User: The target is the type III secretion chaperone SycN from Hyphomicrobiales.

Target sequence: MAFSDRASQTIGLFAGSLGLSATPAADGSFSFAFERSGLLTLTASEDGERCLASLAKRPVRLDERVERRVIELAGPDPSTRRFLSAGLDRGGSVVVAVSIDDDELDLPILEACLQQLISAQSAIG

Starting minibinder: MIVFQIDDDDDDDDDDGRPFADLLILVFDDGRMFFFQVPFRSRDVDRAIDLFLDFIRRIIDDIDDDFERRLNNLLDILRDRFNR

Predicted complex (target, then binder):
Amino acid sequence: MAFSDRASQTIGLFAGSLGLSATPAADGSFSFAFERSGLLTLTASEDGERCLASLAKRPVRLDERVERRVIELAGPDPSTRRFLSAGLDRGGSVVVAVSIDDDELDLPILEACLQQLISAQSAIG
Amino acid sequence: MIVFQIDDDDDDDDDDGRPFADLLILVFDDGRMFFFQVPFRSRDVDRAIDLFLDFIRRIIDDIDDDFERRLNNLLDILRDRFNR
């Protein structure tokens, strides 16, 4: 899984706006840790046509209330034109994600998606 | 990582038996990404979940009991959504 040259440049600009550098992991993904918001990971689809932006955050307590909110938020988001994916990782973190077409991946879109993911995590708790 | 996306299109019901919802799941495990998609009608949600669980058991080694319990809790909530 590898980003196009254009997508990699955009991710670099995004990282630079945060005072960070964009160094891909061995699998080609980029990760950014935020103290309050969680771990943002940008992953390319196999065909290079899409970027998955995911934000992982450990809830204070993983209980039925959190689980219900995860399922309730998964799906169309009326405030955006992107479907929200929501679930869990193996470590018990809540994960929210949106998919961005490569040809739409630019700095304003990436910033808007990050804000959507942060808002979704806040709604889940 | 297992994330769900549910596209429930009840307002545009199709009487010819076409699926009313898609269960879309992205799975990340050990740097591999898998995509699972099963269209289903609301009365078929249990079958869609069984297909997903079979898929997960094939691709994720050594699912621990705690993670499986959490996953089943989410899947139970999903079943309830389609049972009204």

Expert: Every structure and binding effect discussed here is computed, not measured.

User: Is Phe4Val/Gln5Glu/Arg70Lys a candidate I'd regret ordering?

Expert: Probably; predicted binding gets worse, so the starting design remains the parent. In its first strand, Phe4 forms a backbone hydrogen bond with target Ala86, and Gln5 rests against target Phe83 and Ser85. Arg70, in the second helix, meets target Leu62. The candidate cannot be placed reliably, so its contacts are unknown.

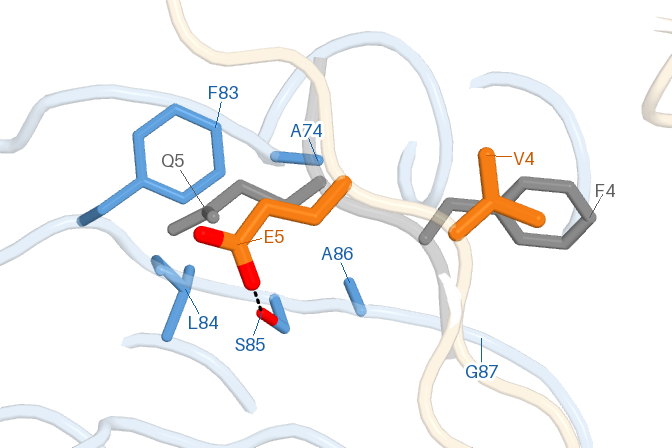
Gln5Glu and Phe4Val near target Phe83, Ser85 and Ala86, with old side chains gray, new ones orange and target residues blue. These views use one predicted model apiece and draw its polar contacts as dashes; the text goes by what most predictions agree on, which may be fewer bonds.

User: Would Phe4Leu/Ile60Trp hurt the binder's grip?

Expert: Yes, it is predicted to weaken binding, and no dependable pose emerges. Leucine can still make the backbone bond to target Ala86, but lacks the aromatic ring. The binder's loop residue Ile60 only grazes target Arg90, and tryptophan adds considerable bulk. Either could be responsible.

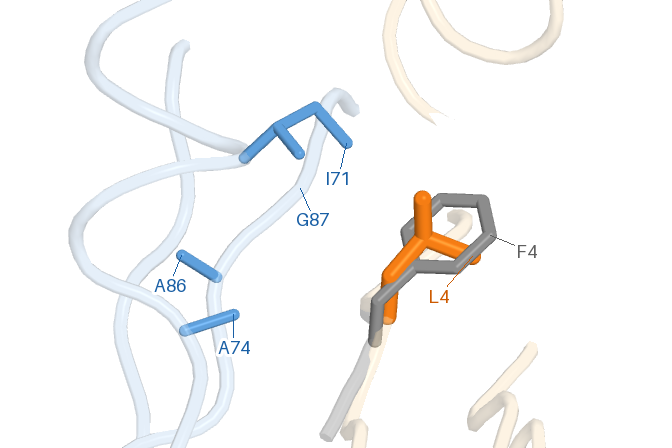
Phe4Leu near target Ile71, Ala74 and Ala86.

User: Does Met1Val/Arg70Tyr/Asn73Gln hold on more tightly?

Expert: Seemingly not; its modelled grip loosens. The parent's Met1 touches target Val95, Arg70 meets target Leu62, and Asn73 hydrogen-bonds to target Glu67. A shorter valine, a rigid tyrosine or a longer glutamine might each spoil that fit, but the candidate's placement is too uncertain to tell.

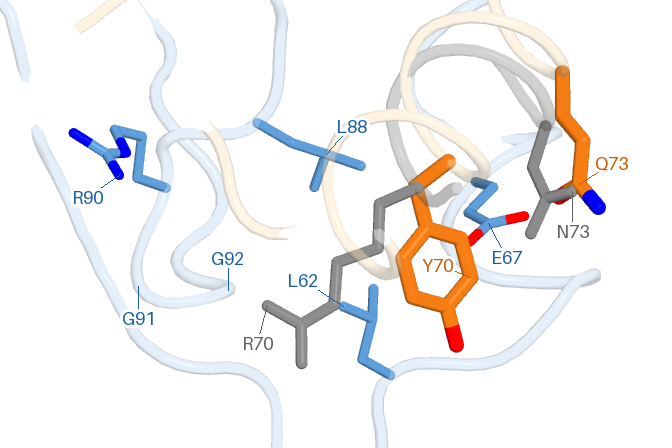
Arg70Tyr and Asn73Gln near target Leu62 and Glu67.

User: Could you tell me whether Gln5Leu/Asp29Glu/Leu74Asp makes a weaker binder?

Expert: Yes, a weaker one by prediction, with no trustworthy pose. The parent's Leu74, in the second helix, nestles among target Glu67, Val70, Ile71 and Leu88. An aspartate in that mostly greasy patch is plausibly costly. However, the candidate also strips the amide from Gln5 and lengthens Asp29, which forms a salt bridge with target Arg90.

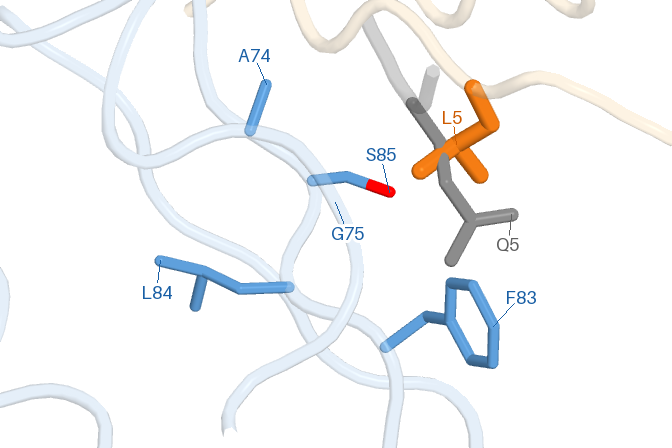
Gln5Leu overlaid on the parent's pose, near target Phe83, Leu84 and Ser85.

User: Would I regret ordering Met1Arg/Met33Ile?

Expert: Probably; computed binding declines, and the binding mode is unresolved. Arginine puts a charge where the binder's Met1 meets hydrophobic target Val95, a possible mismatch. Met33, in the binder's third strand, only brushes target Ala44, Ser45 and Glu46. The two effects cannot be separated.

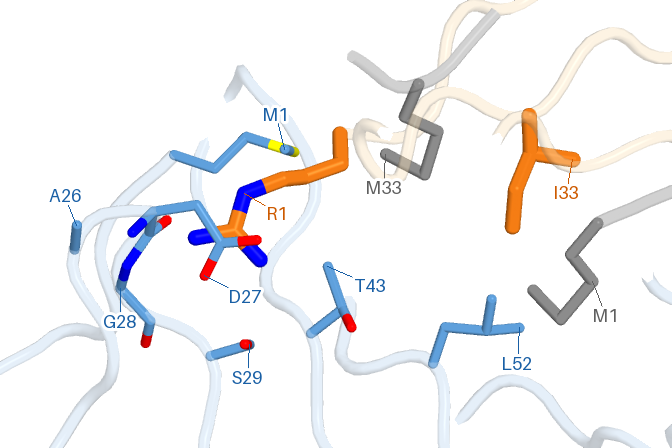
Met1Arg and Met33Ile overlaid on the parent's pose, near target Asp27, Thr43 and Leu52.

User: Would Ile2Val/Asp80Glu hurt its hold on the target?

Expert: No, it is predicted to improve it, and this candidate becomes the parent. Val2 keeps the backbone hydrogen bond that Ile2 makes with target Leu88. In the second helix, Asp80 has no lasting contact, whereas Glu80 forms a salt bridge with target Arg68. Glutamate's extra reach is a likely explanation, though neither substitution appears alone.

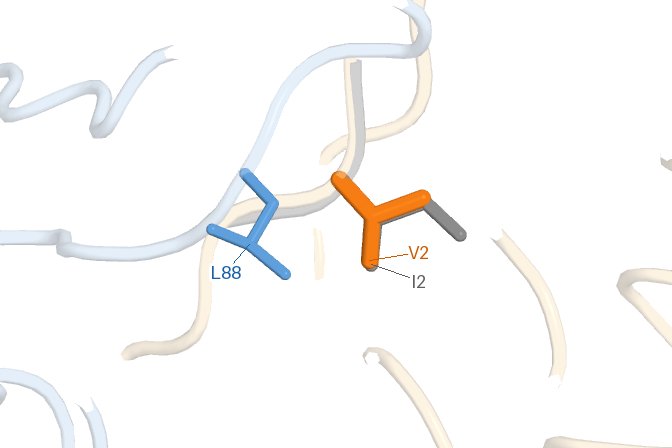
Ile2Val beside target Leu88.

User: Does Phe28Tyr/Arg81Ala bind more tightly?

Expert: Seemingly not; predicted binding weakens. In the binder's second strand, Tyr28 sits more fully against target Thr43 than Phe28 does, while Ala81 loses the faint touch between Arg81 and target Ile71. These small shifts do not clearly explain the decline.

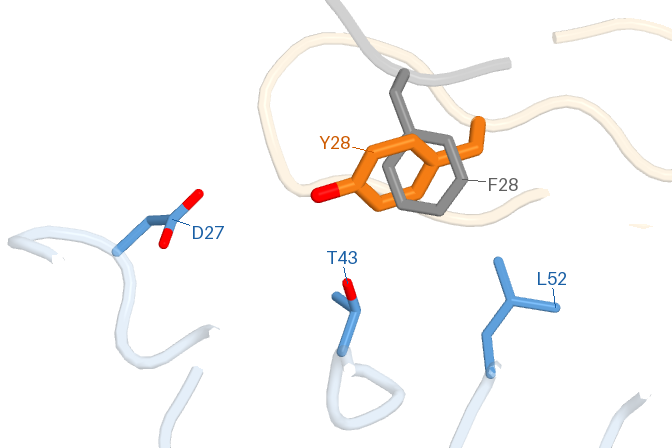
Phe28Tyr near target Asp27, Thr43 and Leu52.

User: I wonder whether Phe28Val/Met33Ile/Phe67Tyr makes a weaker binder.

Expert: Not weaker; stronger in the prediction, so all three carry forward. Tyr67 keeps the phenylalanine's contacts with target Leu88, Asp89 and Arg90, and adds a hydrogen bond to that leucine's backbone, presumably through its hydroxyl. Ile33 lies against target Thr43 and Leu52, where the parent's Met33 meets Thr43 and Ser45. Val28 trades a light touch on target Thr43 for one on Leu52.

Elsewhere, binder Ile6 and Gly31 gain backbone hydrogen bonds to target Ala74 and Asp27 respectively, while binder Leu26 loosens from target Leu52. Met33Ile also appears in an earlier, less favored candidate, so its companions seem to matter.

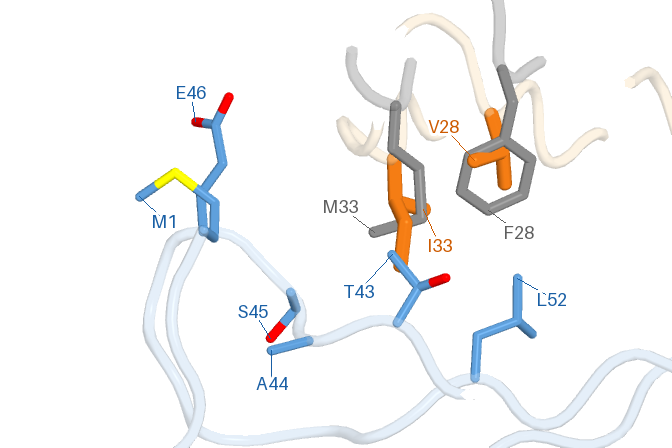
Met33Ile and Phe28Val near target Thr43, Ser45 and Leu52.

User: Is Arg70Leu/Glu80Ile an order I'd regret?

Expert: Probably; predicted binding gets far worse, with no credible pose. Isoleucine cannot make Glu80's salt bridge with target Arg68, and leucine replaces the long, charged Arg70 beside target Leu62. Losing that charge pair may contribute, but every replacement for Arg70 so far also comes with a decline.

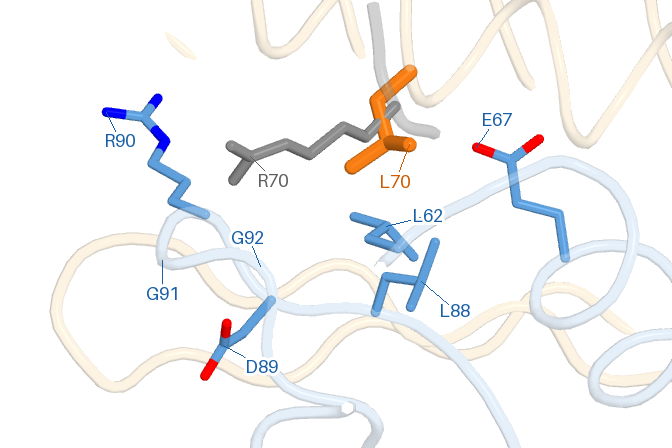
Arg70Leu near target Leu62, Glu67 and Leu88.

User: Would Met1Arg/Ile33Val/Ile60Tyr hurt the grip?

Expert: Yes, it is expected to weaken greatly, and the binder adopts a different pose. The parent's Met1 lies against target Ser54, Asp89 and Val95; Arg1 instead makes a backbone hydrogen bond with target Asp27. Val33 loses the isoleucine's contacts with target Thr43 and Leu52, while Tyr60, like Ile60, just skims target Arg90. Disturbing two hydrophobic contacts may be what displaces the binder.

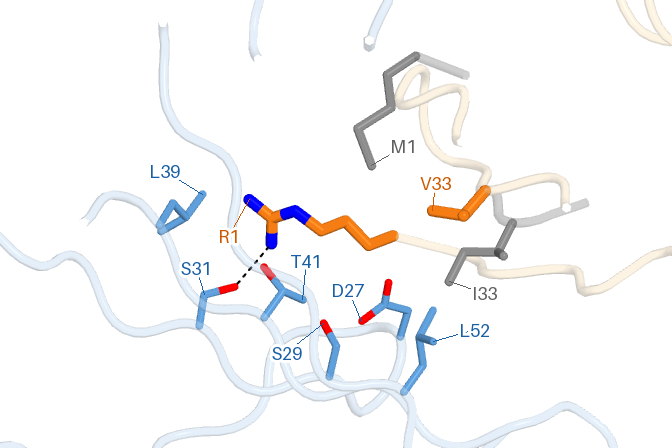
Met1Arg and Ile33Val near target Asp27 and Leu52, with the parent overlaid on the candidate's pose.

User: Does Phe4Tyr/Gln5Met cling more tightly?

Expert: Seemingly not; the computed grip loosens sharply, and its position is uncertain. The parent's Phe4 bonds through its backbone to target Ala86, and Gln5 touches target Phe83. Tyrosine adds a hydroxyl and methionine removes an amide. Alongside the earlier substitutions here, this suggests that this stretch of strand is particular about its side chains.

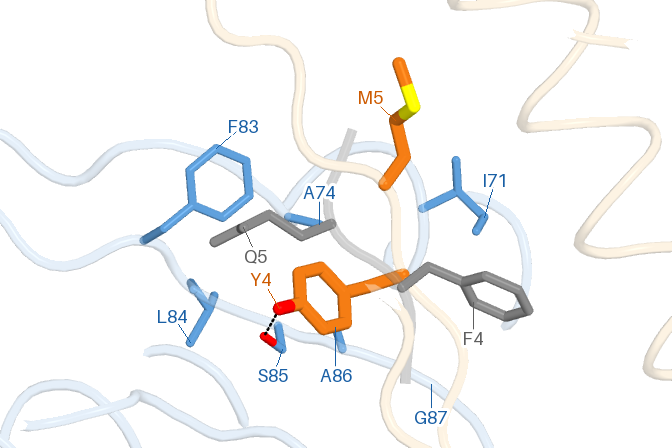
Phe4Tyr and Gln5Met near target Ile71, Phe83 and Ala86.

User: Might Val3Leu/Pro39Thr/Tyr67His make this a weaker binder?

Expert: Yes, much weaker by prediction, and it cannot be positioned with confidence. The parent's Val3 sits against target Ser85, Ala86, Gly87 and Val95, and leucine is larger and less suited to a strand. Histidine is probably too short to reproduce Tyr67's bond to the backbone of target Leu88. Binder Pro39 has no regular contact, though replacing it could affect the fold.

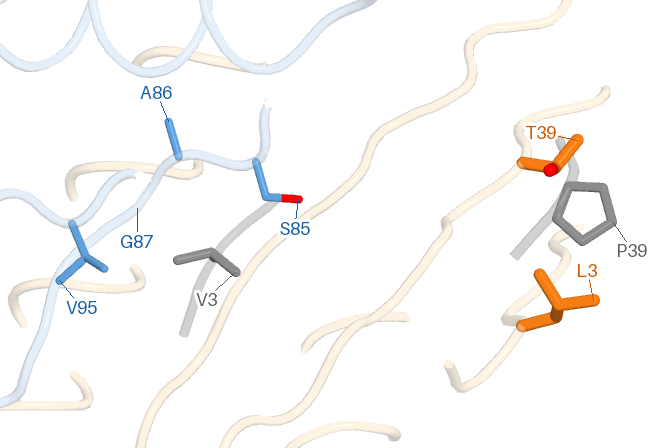
Val3Leu from Val3Leu/Pro39Thr/Tyr67His, overlaid on the parent's pose near target Ser85, Gly87 and Val95.

User: Would I regret ordering Val3Leu/Val27Ile/Arg57Lys?

Expert: Probably; modelled binding falls steeply, again without a settled pose. Neither Val27, in the binder's second strand, nor Arg57, in its first helix, consistently touches the target. That points toward Val3Leu, though the other two could act through the binder's own structure.

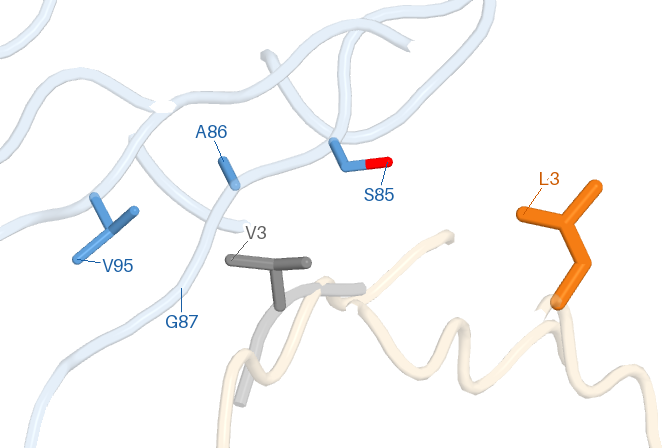
Val3Leu overlaid on the parent's pose, near target Ser85, Ala86, Gly87 and Val95.

User: Would Asp7Gln/Phe36Leu/Ile59Val hurt the binder's hold?

Expert: No, it is predicted to improve it greatly, making this the new parent. Gln7 gives up Asp7's contact with target Phe83, and binder positions 36 and 59 have no stable target contact before or after. The gains lie elsewhere: binder Phe4 now meets target Ile71, while Gln5 touches target Leu84 and hydrogen-bonds to Ser85. The substitutions may let the first strand seat better, but which one matters is unclear.

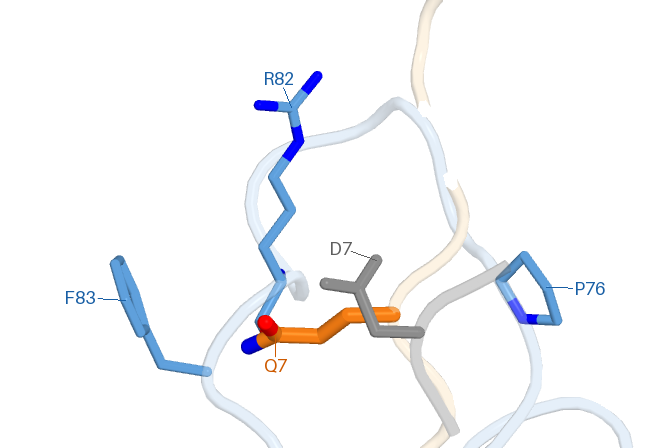
Asp7Gln near target Pro76, Arg82 and Phe83.

User: Does Val3Leu/Asp8Glu/Asn73Asp hold on more tightly?

Expert: Seemingly not; predicted binding drops, so the parent stays. Leu3 keeps the valine's partners, but Glu8 loses Asp8's contact with target Pro76. Asp73 places a negative charge near target Glu67, which Asn73 only brushes, so repulsion is plausible. Binder Arg81 gains a hydrogen bond to the backbone of target Ile71, yet Phe4 and Gln5 lose their contacts with target Ile71 and Leu84 respectively, hinting at a poorer strand fit.

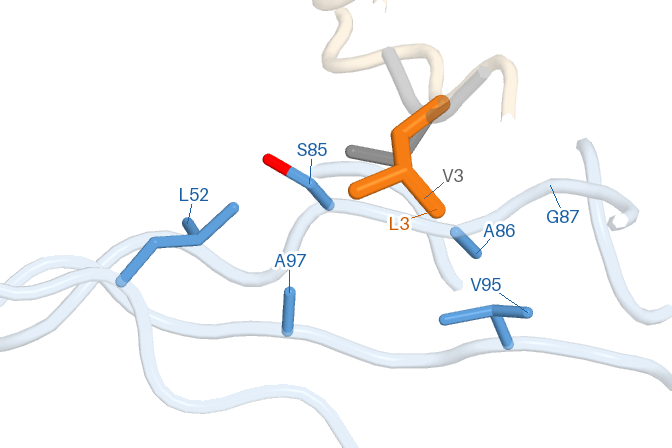
Val3Leu near target Leu52, Ser85, Val95 and Ala97.

User: Can you tell me whether Val2Phe/Ile6Ala/Leu26Ala weakens the binder?

Expert: Yes, it is computed to be far weaker, with no reliable placement. The parent's Val2 and Ile6 make backbone hydrogen bonds with target Leu88 and Ala74, and Leu26 lightly touches target Leu52 and Ser85. Such bonds need no particular side chain, but replacing strand-favoring residues and shrinking Leu26 may undermine the sheet that presents them.

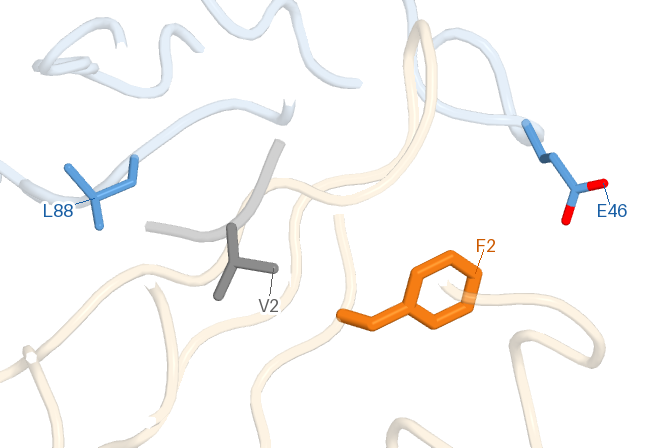
Val2Phe overlaid on the parent's pose, near target Glu46 and Leu88.

User: Which design comes out best, and what does this target want?

Expert: The best carries Ile2Val/Asp7Gln/Phe28Val/Met33Ile/Phe36Leu/Ile59Val/Phe67Tyr/Asp80Glu. It is predicted to bind far better than the starting design, with a confidently modelled interface.

Final sequence: MVVFQIQDDDDDDDDDGRPFADLLILVVDDGRIFFLQVPFRSRDVDRAIDLFLDFIRRVIDDIDDDYERRLNNLLDILRERFNR

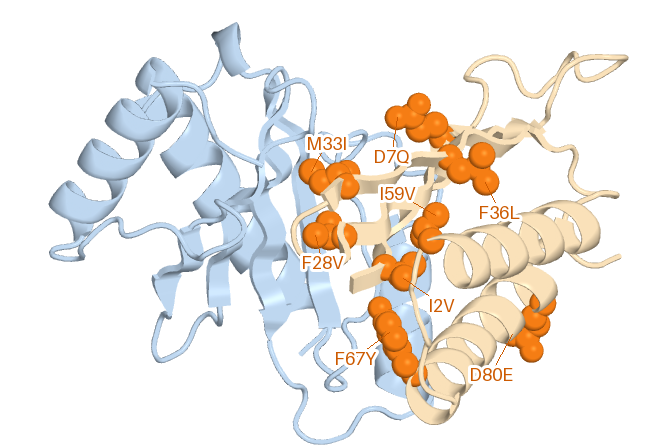
The final complex, with the target pale blue, the binder pale orange and side chains that differ from the start as orange spheres.

The predictions favor a binder strand running along target residues 83 to 88, secured by backbone bonds from Val2, Phe4 and Ile6. That strand suits a flexible hydrophobic Met1 and compact Val3 against target Val95, aromatic Phe4 against target Ile71 and Ala74, and polar Gln5 bonding to target Ser85. Nearby, the binder's hydrophobic Ile33 covers target Thr43 and Leu52.

From the second helix, they favor Tyr67 bonding to the backbone of target Leu88, Arg70 against target Leu62, and hydrophobic Leu71, Leu74 and Ile77 over the patch formed by target Val70, Ile71 and Leu88. Complementary charges complete the interface: binder Asp29, Arg32 and Glu80 pair with target Arg90, Glu46 and Arg68 respectively.

They disfavor arginine at binder position 1, leucine at 3, replacing Phe4, Gln5 or Arg70, and aspartate at 73 or 74, near target Glu67. Since every candidate combines substitutions, these are tendencies rather than isolated effects.